Client: The target is an XdhC/CoxI family protein from Alphaproteobacteria: MNYDELNPIHVANGWRESGIECALATVINTWGSSPRPVGSQMVINVNGNFSGSVSGGCIETSVVSEALEVIKFKKSKMLEYNVTNKSAWDVGLTCGGRVNVYLEPIE

The starting minibinder is: MSSKESLIKLLLKRLEKIEKFIDEMEKKIENGEGDEKDKEDLKLAKQYPGSIIIKQLKELLKQ

Consultant: All structures here are computed, and each effect reflects how a model rates the interface, with nothing measured.

Client: The first mutant combines S3N, L11K and Y48H. Binder Ser3 grazes target Asn13, while Leu11 and Tyr48 rest on target Ile9 and Ile28, respectively.

Consultant: It comes out behind the starting design, which remains our template, the best so far. Asn3 brushes target His10 and Asn13, and His48 keeps Ile28. Lys11 hardly reaches Ile9, and binder Arg14 loses target Leu24. Reduced nonpolar packing may be responsible, but no single replacement can be blamed.

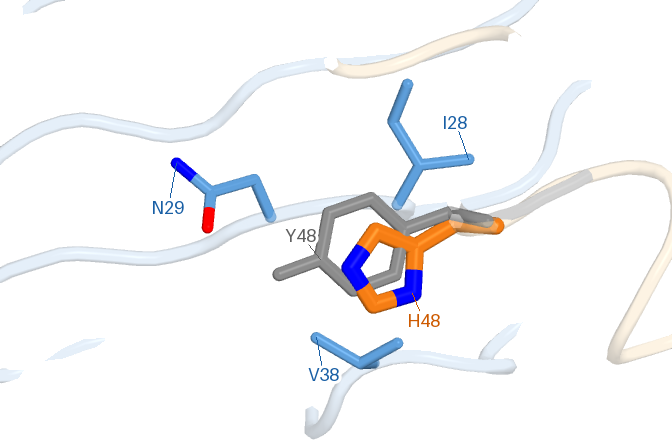
Y48H beside target Ile28, Asn29 and Val38, with the old side chain gray, the new one orange and target residues blue. Here and below, any dashes link polar atoms that lie close in one sampled model; the text goes by what most predictions agree on, which may be fewer bonds.

Client: What about F21T? Phe21, in the binder's first helix, lies against target Ser76, Met78 and Tyr102.

Consultant: The calculation strongly disfavors it and finds no reliable binding arrangement. Small, polar threonine probably cannot cover the surface that the aromatic ring spans.

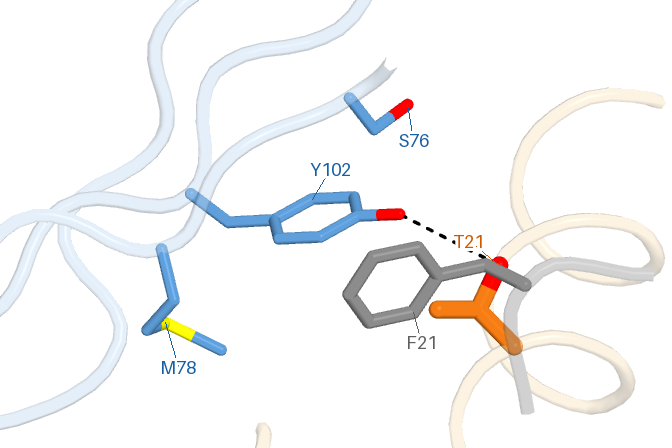
F21T with target Ser76, Met78 and Tyr102.

Client: And L10K, in the same helix? The leucine nestles among target Ile9, Asn13, Arg16 and Ile106.

Consultant: The modelled interaction gets much weaker, and the binder's placement becomes uncertain. Lysine would bring a positive charge between two isoleucines and close to Arg16, which is likely costly.

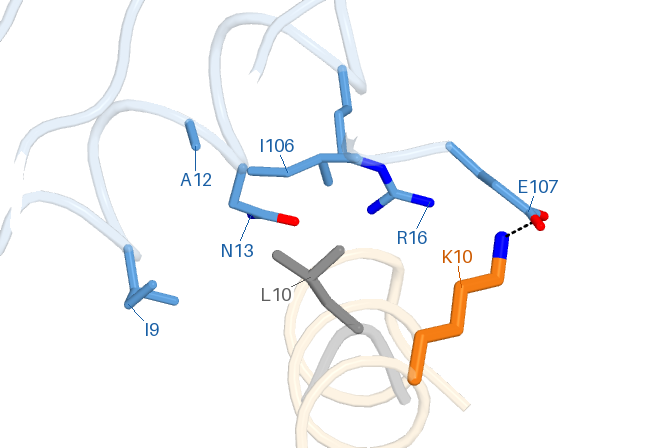
L10K with target Ile9, Ala12, Asn13, Arg16, Ile106 and Glu107.

Client: Take S6F with L44Q. Binder Ser6 hydrogen-bonds to target Asn13, Arg16 and Glu17. Leu44, in the second helix, touches target Ile28, Asn29 and Asn100.

Consultant: That pair falls far behind in the prediction, with no dependable docking. Phenylalanine cannot make serine's side-chain hydrogen bonds, and glutamine makes a greasy contact polar. Either could account for it.

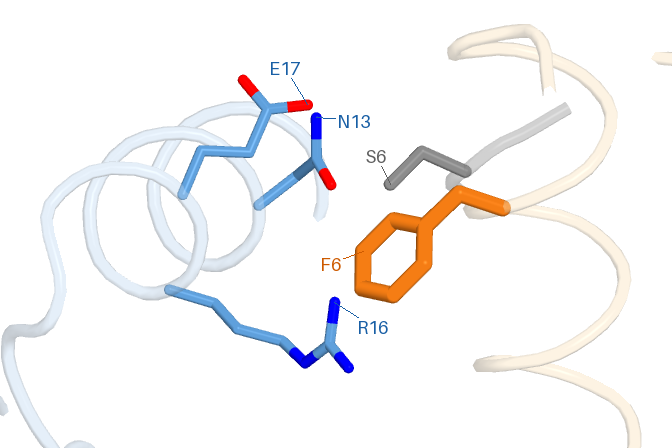
S6F with target Asn13, Arg16 and Glu17.

Client: How does D41W fare? Asp41, in the binder's second helix, leans on target Met78.

Consultant: The prediction is essentially unchanged, so the template stays. Tryptophan also leans on Met78, and its large ring finds no further partner.

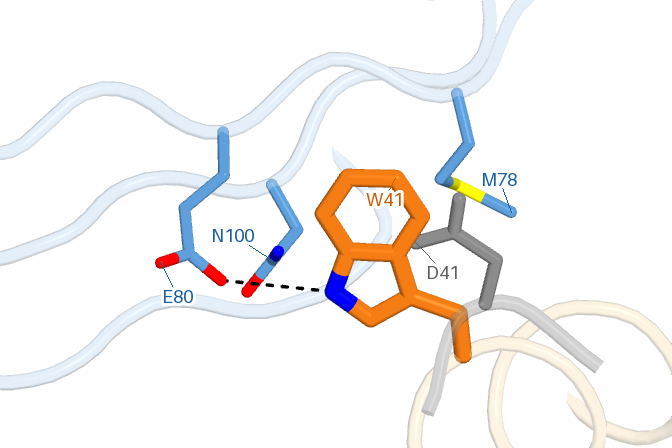
D41W with target Met78, Glu80 and Asn100.

Client: Suppose we pair Y48L and Q56R. Binder Tyr48 covers target Ile28, while Gln56 touches target Leu6 and hydrogen-bonds to Gln41.

Consultant: This mutant is heavily disfavored by the calculation, which cannot settle on a complex. Losing the ring may matter, or the longer, charged arginine may fit poorly where glutamine bonded.

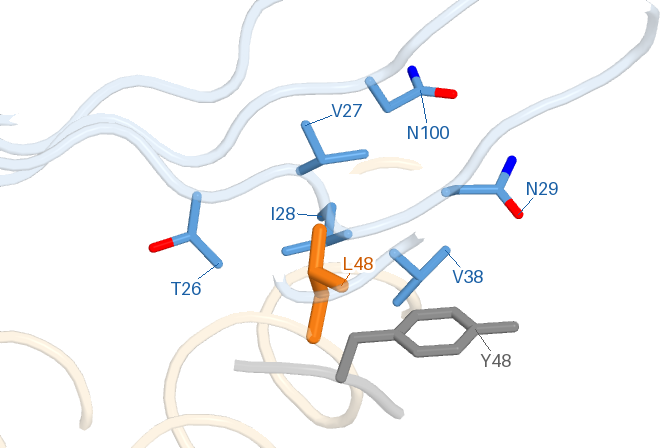
Y48L laid onto the earlier design's pose, with target Thr26, Val27, Ile28, Asn29, Val38 and Asn100.

Client: What does L10M do at the binder leucine surrounded by target Ile9, Asn13, Arg16 and Ile106?

Consultant: The modelled interaction gets stronger, and this becomes the template. Met10 keeps those neighbors and adds target Ala12, so a longer, flexible, uncharged chain seems to fill the site better. Elsewhere, binder Ser6, Lys17 and Gln56 gain packing against target Glu17, Glu107 and Ile9, respectively, though Lys13 loses its hydrogen bond to the Glu107 backbone.

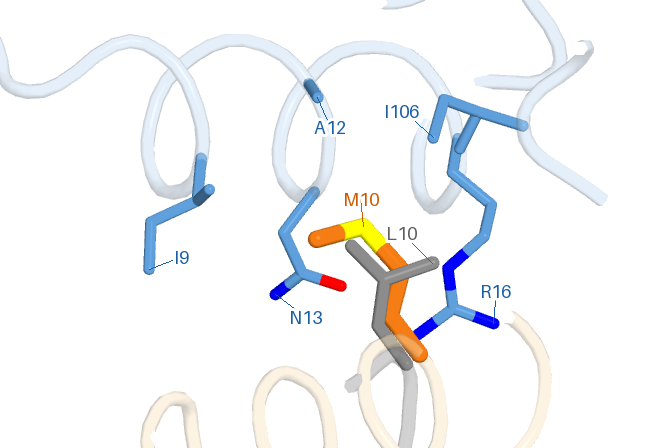
L10M with target Ile9, Ala12, Asn13, Arg16 and Ile106.

Client: Consider I18R and K37Q. Binder Ile18 sits against target Tyr102, and Lys37 only skims target Met78.

Consultant: The mutant trails the template in the prediction. The binder docks differently, with Arg18 forming a salt bridge to target Glu104 and Gln37 lacking a lasting partner. The new charge pair may not compensate for the lost packing on Tyr102.

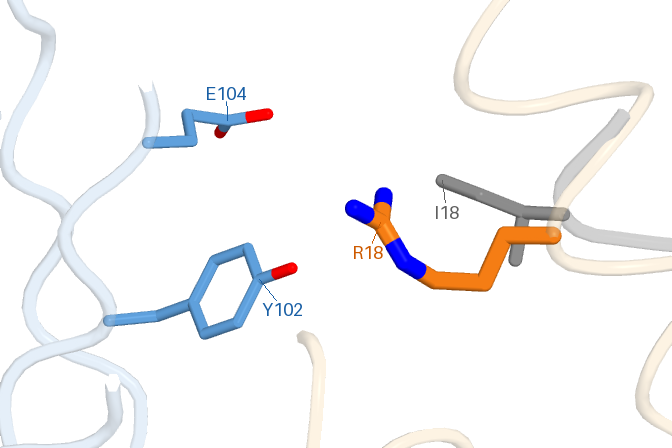
I18R with target Tyr102 and Glu104, the old binder laid onto the new pose.

Client: What about K13N, K37Q and L44R together? The binder's lysines lightly touch target Glu107 and Met78, respectively, and Leu44 meets target Asn29 and Asn100.

Consultant: The calculation disfavors this by a wide margin. Yet Asn13 of the binder hydrogen-bonds to the target's Glu107 backbone, and Gln37 to target Glu80. Arg44 touches Ile28 and Asn29 but not Asn100. A charge there may be unwelcome, though the contacts do not clearly explain so large a drop.

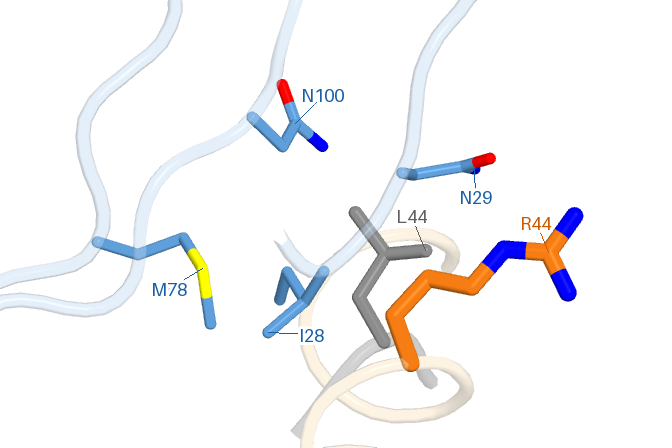
L44R with target Ile28, Asn29, Met78 and Asn100.

Client: And L11K with F21A? Binder Leu11 now just grazes target Ile9, while Phe21 still spans target Ser76, Met78 and Tyr102.

Consultant: The modelled interaction weakens sharply, and no trustworthy arrangement emerges. Removing the ring is the likelier cause, since F21T alone had a similar effect, but Lys11 may contribute.

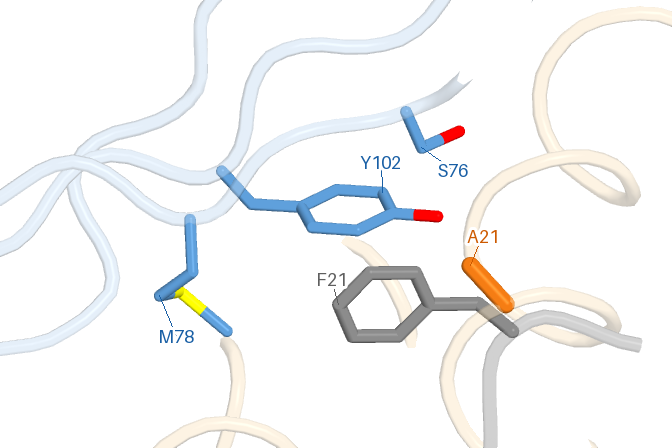
F21A laid onto the earlier design's pose, with target Ser76, Met78 and Tyr102.

Client: How about D41E, lengthening the binder aspartate that rests on target Met78?

Consultant: It comes out behind. Glutamate still rests on Met78, so the contacts offer no explanation. Size alone is an unlikely cause, given that tryptophan was tolerated.

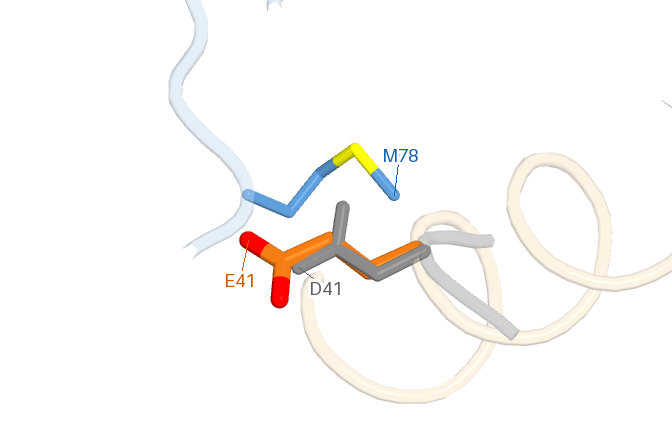
D41E with target Met78.

Client: Take S3Y and K17H. Binder Ser3 scarcely reaches target Asn13. Lys17 lies along target Pro105 and Glu107, with a salt bridge to the latter.

Consultant: The calculation favors this mutant, making it the new template. Tyr3 packs against target His10 and hydrogen-bonds to it, while His17 keeps Pro105 and hydrogen-bonds to Glu107. Binder Lys13 also settles against Glu107, and Leu7 loses His10. Tyrosine's longer reach plausibly helps, but the credit belongs to the pair.

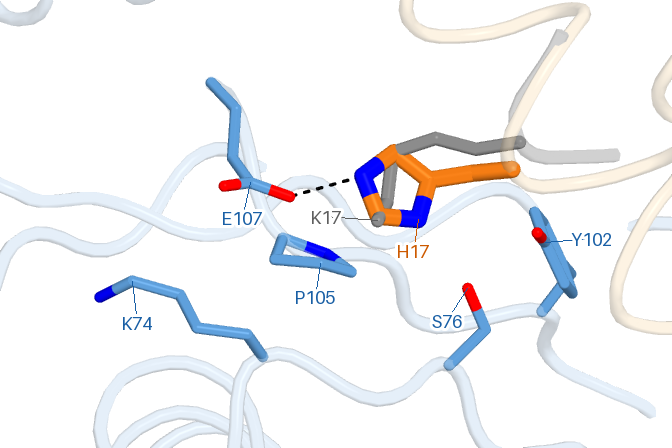
K17H with target Lys74, Ser76, Tyr102, Pro105 and Glu107.

Client: What does Y48H do alone? In this template, binder Tyr48 contacts target Ile28 and Val38.

Consultant: It comes out level, and the template keeps tyrosine. Histidine holds both contacts, and binder Ser6 gains a hydrogen bond to target Arg16. A smaller ring appears sufficient, suggesting that the first mutant suffered from its other replacements, although its background differed.

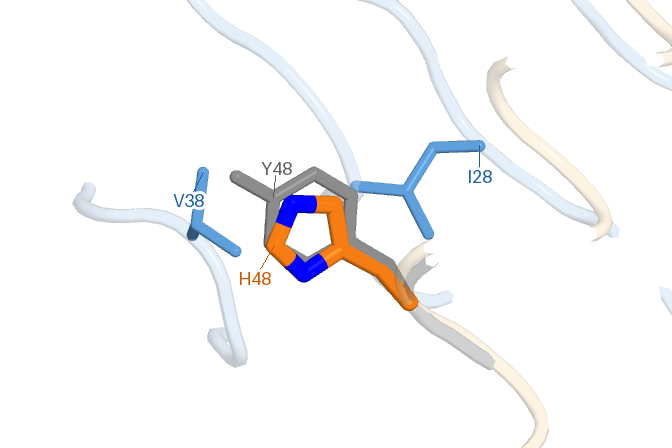
Y48H with target Ile28 and Val38.

Client: And if L11Y accompanies Y48H? Binder Leu11 brushes target Ile9, and Tyr48 has Ile28 and Val38 as before.

Consultant: The modelled interaction holds steady, so neither is carried forward. Tyr11 hardly touches Ile9 either, and His48 keeps only Ile28. Binder Leu44 loses Ile28, while Ser6 gains a hydrogen bond to target Arg16 and Ile18 a backbone one to target Tyr102. Position 11 seems too peripheral for a ring to help.

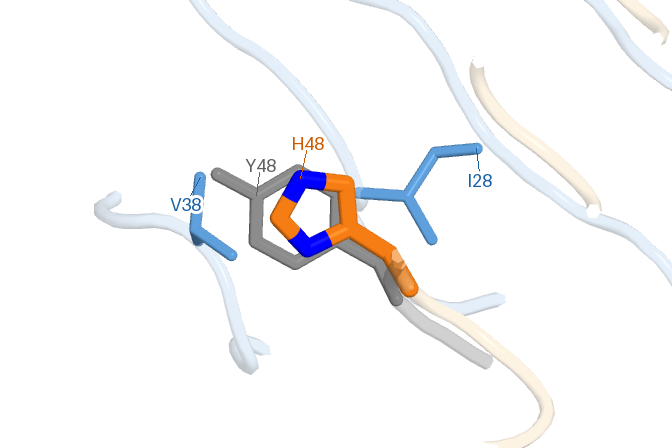
Y48H, from the mutant with L11Y, beside target Ile28 and Val38.

Client: What about L44I? This binder leucine lies across target Ile28, Asn29 and Asn100.

Consultant: The calculation disfavors it. Ile44 keeps Ile28 and Asn29 but misses Asn100, and a hydrogen bond gained between binder Ser6 and target Arg16 does not make up the difference. Isoleucine branches closer to the backbone, so shape probably matters as well as hydrophobicity.

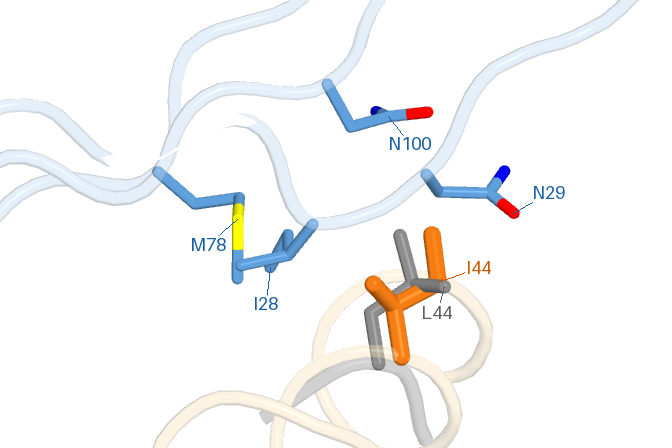
L44I with target Ile28, Asn29, Met78 and Asn100.

Client: Consider M10V with P49K. Binder Met10 touches target Ala12, Asn13, Arg16 and Ile106, and Pro49 sits on target Ile28 and Tyr102.

Consultant: This lands far behind in the prediction. Val10 falls short of Ala12, and Lys49 has no consistent contact. Binder Tyr48 picks up target Thr26, Tyr102 and a hydrogen bond to Glu104, while Phe21 loses target Ser76. Both replacements give up nonpolar packing, so either may be responsible.

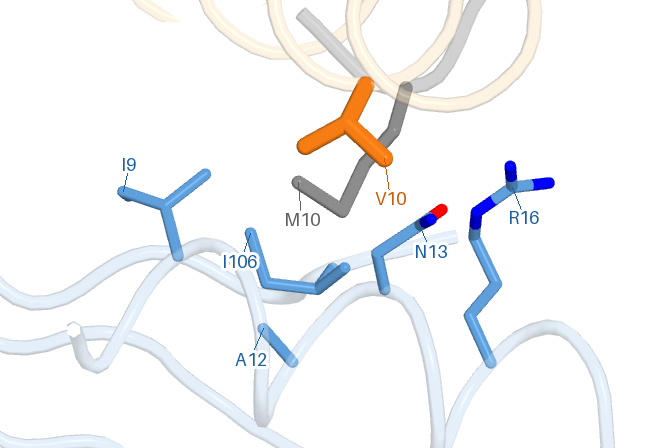
M10V with target Ile9, Ala12, Asn13, Arg16 and Ile106.

Client: How does H17L fare? The binder histidine rests on target Pro105 and hydrogen-bonds to Glu107.

Consultant: The modelled interaction becomes far weaker. The binder adopts another pose, with Leu17 against target Ile28 and Tyr102. Unlike lysine or histidine, leucine offers Glu107 no polar partner, which may be why the original placement is lost.

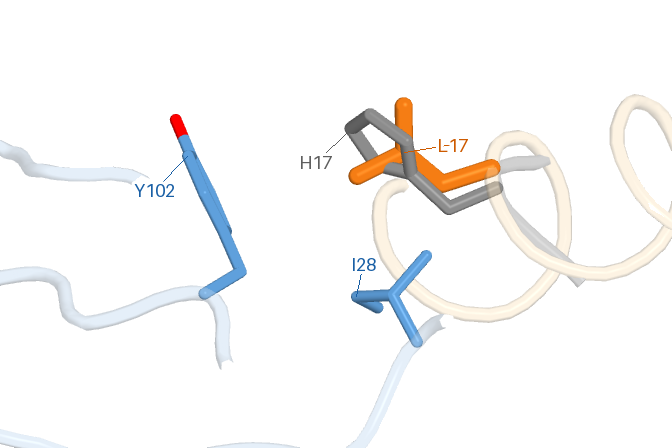
H17L with target Ile28 and Tyr102, the old binder laid onto the new pose.

Client: What about L7M, K9E and I54L? Binder Leu7 touches target Asn13, Lys9 sits near the like charge of target Arg16, and Ile54 has no regular target contact.

Consultant: They come out ahead and are carried forward. Met7 reaches target Ile9 and His10 as well as Asn13. Glu9 lies against Arg16 and forms a salt bridge, while Leu54 stays uninvolved. Broader packing and turning repulsion into attraction are both plausible reasons, though neither is isolated.

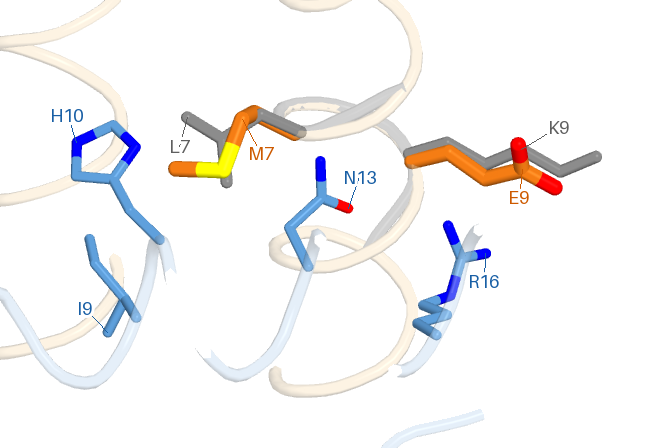
L7M and K9E with target Ile9, His10, Asn13 and Arg16.

Client: Which design is best overall?

Consultant: That mutant, carrying S3Y, L7M, K9E, L10M, K17H and I54L. It is far ahead of the start in the prediction, with a confidently modelled interface.

Its sequence is: MSYKESMIEMLLKRLEHIEKFIDEMEKKIENGEGDEKDKEDLKLAKQYPGSIILKQLKELLKQ

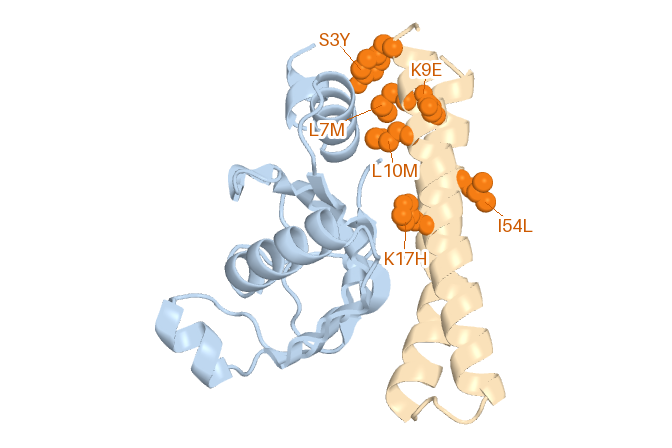
The final complex, with the target pale blue, the binder pale orange and side chains that differ from the start as orange spheres.

Client: So what does this target want from a binder?

Consultant: Along the binder's first helix, the predictions favor a long, uncharged side chain at position 10, with methionine the best tried, between target Ile9, Ala12 and Ile106. They also favor Phe21 over target Met78 and a hydrogen-bond donor at 17 for Glu107. The best design keeps Ser6 bonded to the target's helix, Arg14 paired with Glu104 and Ile18 against Tyr102. Tyr3, Met7 and Glu9 engage target His10, Ile9 and Arg16, though each has support only in combination.

On the second helix, the favored designs present Leu44, a tyrosine or histidine ring at 48, and Pro49 to the strand surface around target Ile28, with Gln56 bonding to target Gln41.

The predictions argue against lysine at binder position 10, a small residue at 21, leucine at 17, glutamate at 41 and isoleucine at 44. Extra bulk at 11 or 41 brings no computed gain, and new polar contacts do not necessarily repay lost packing.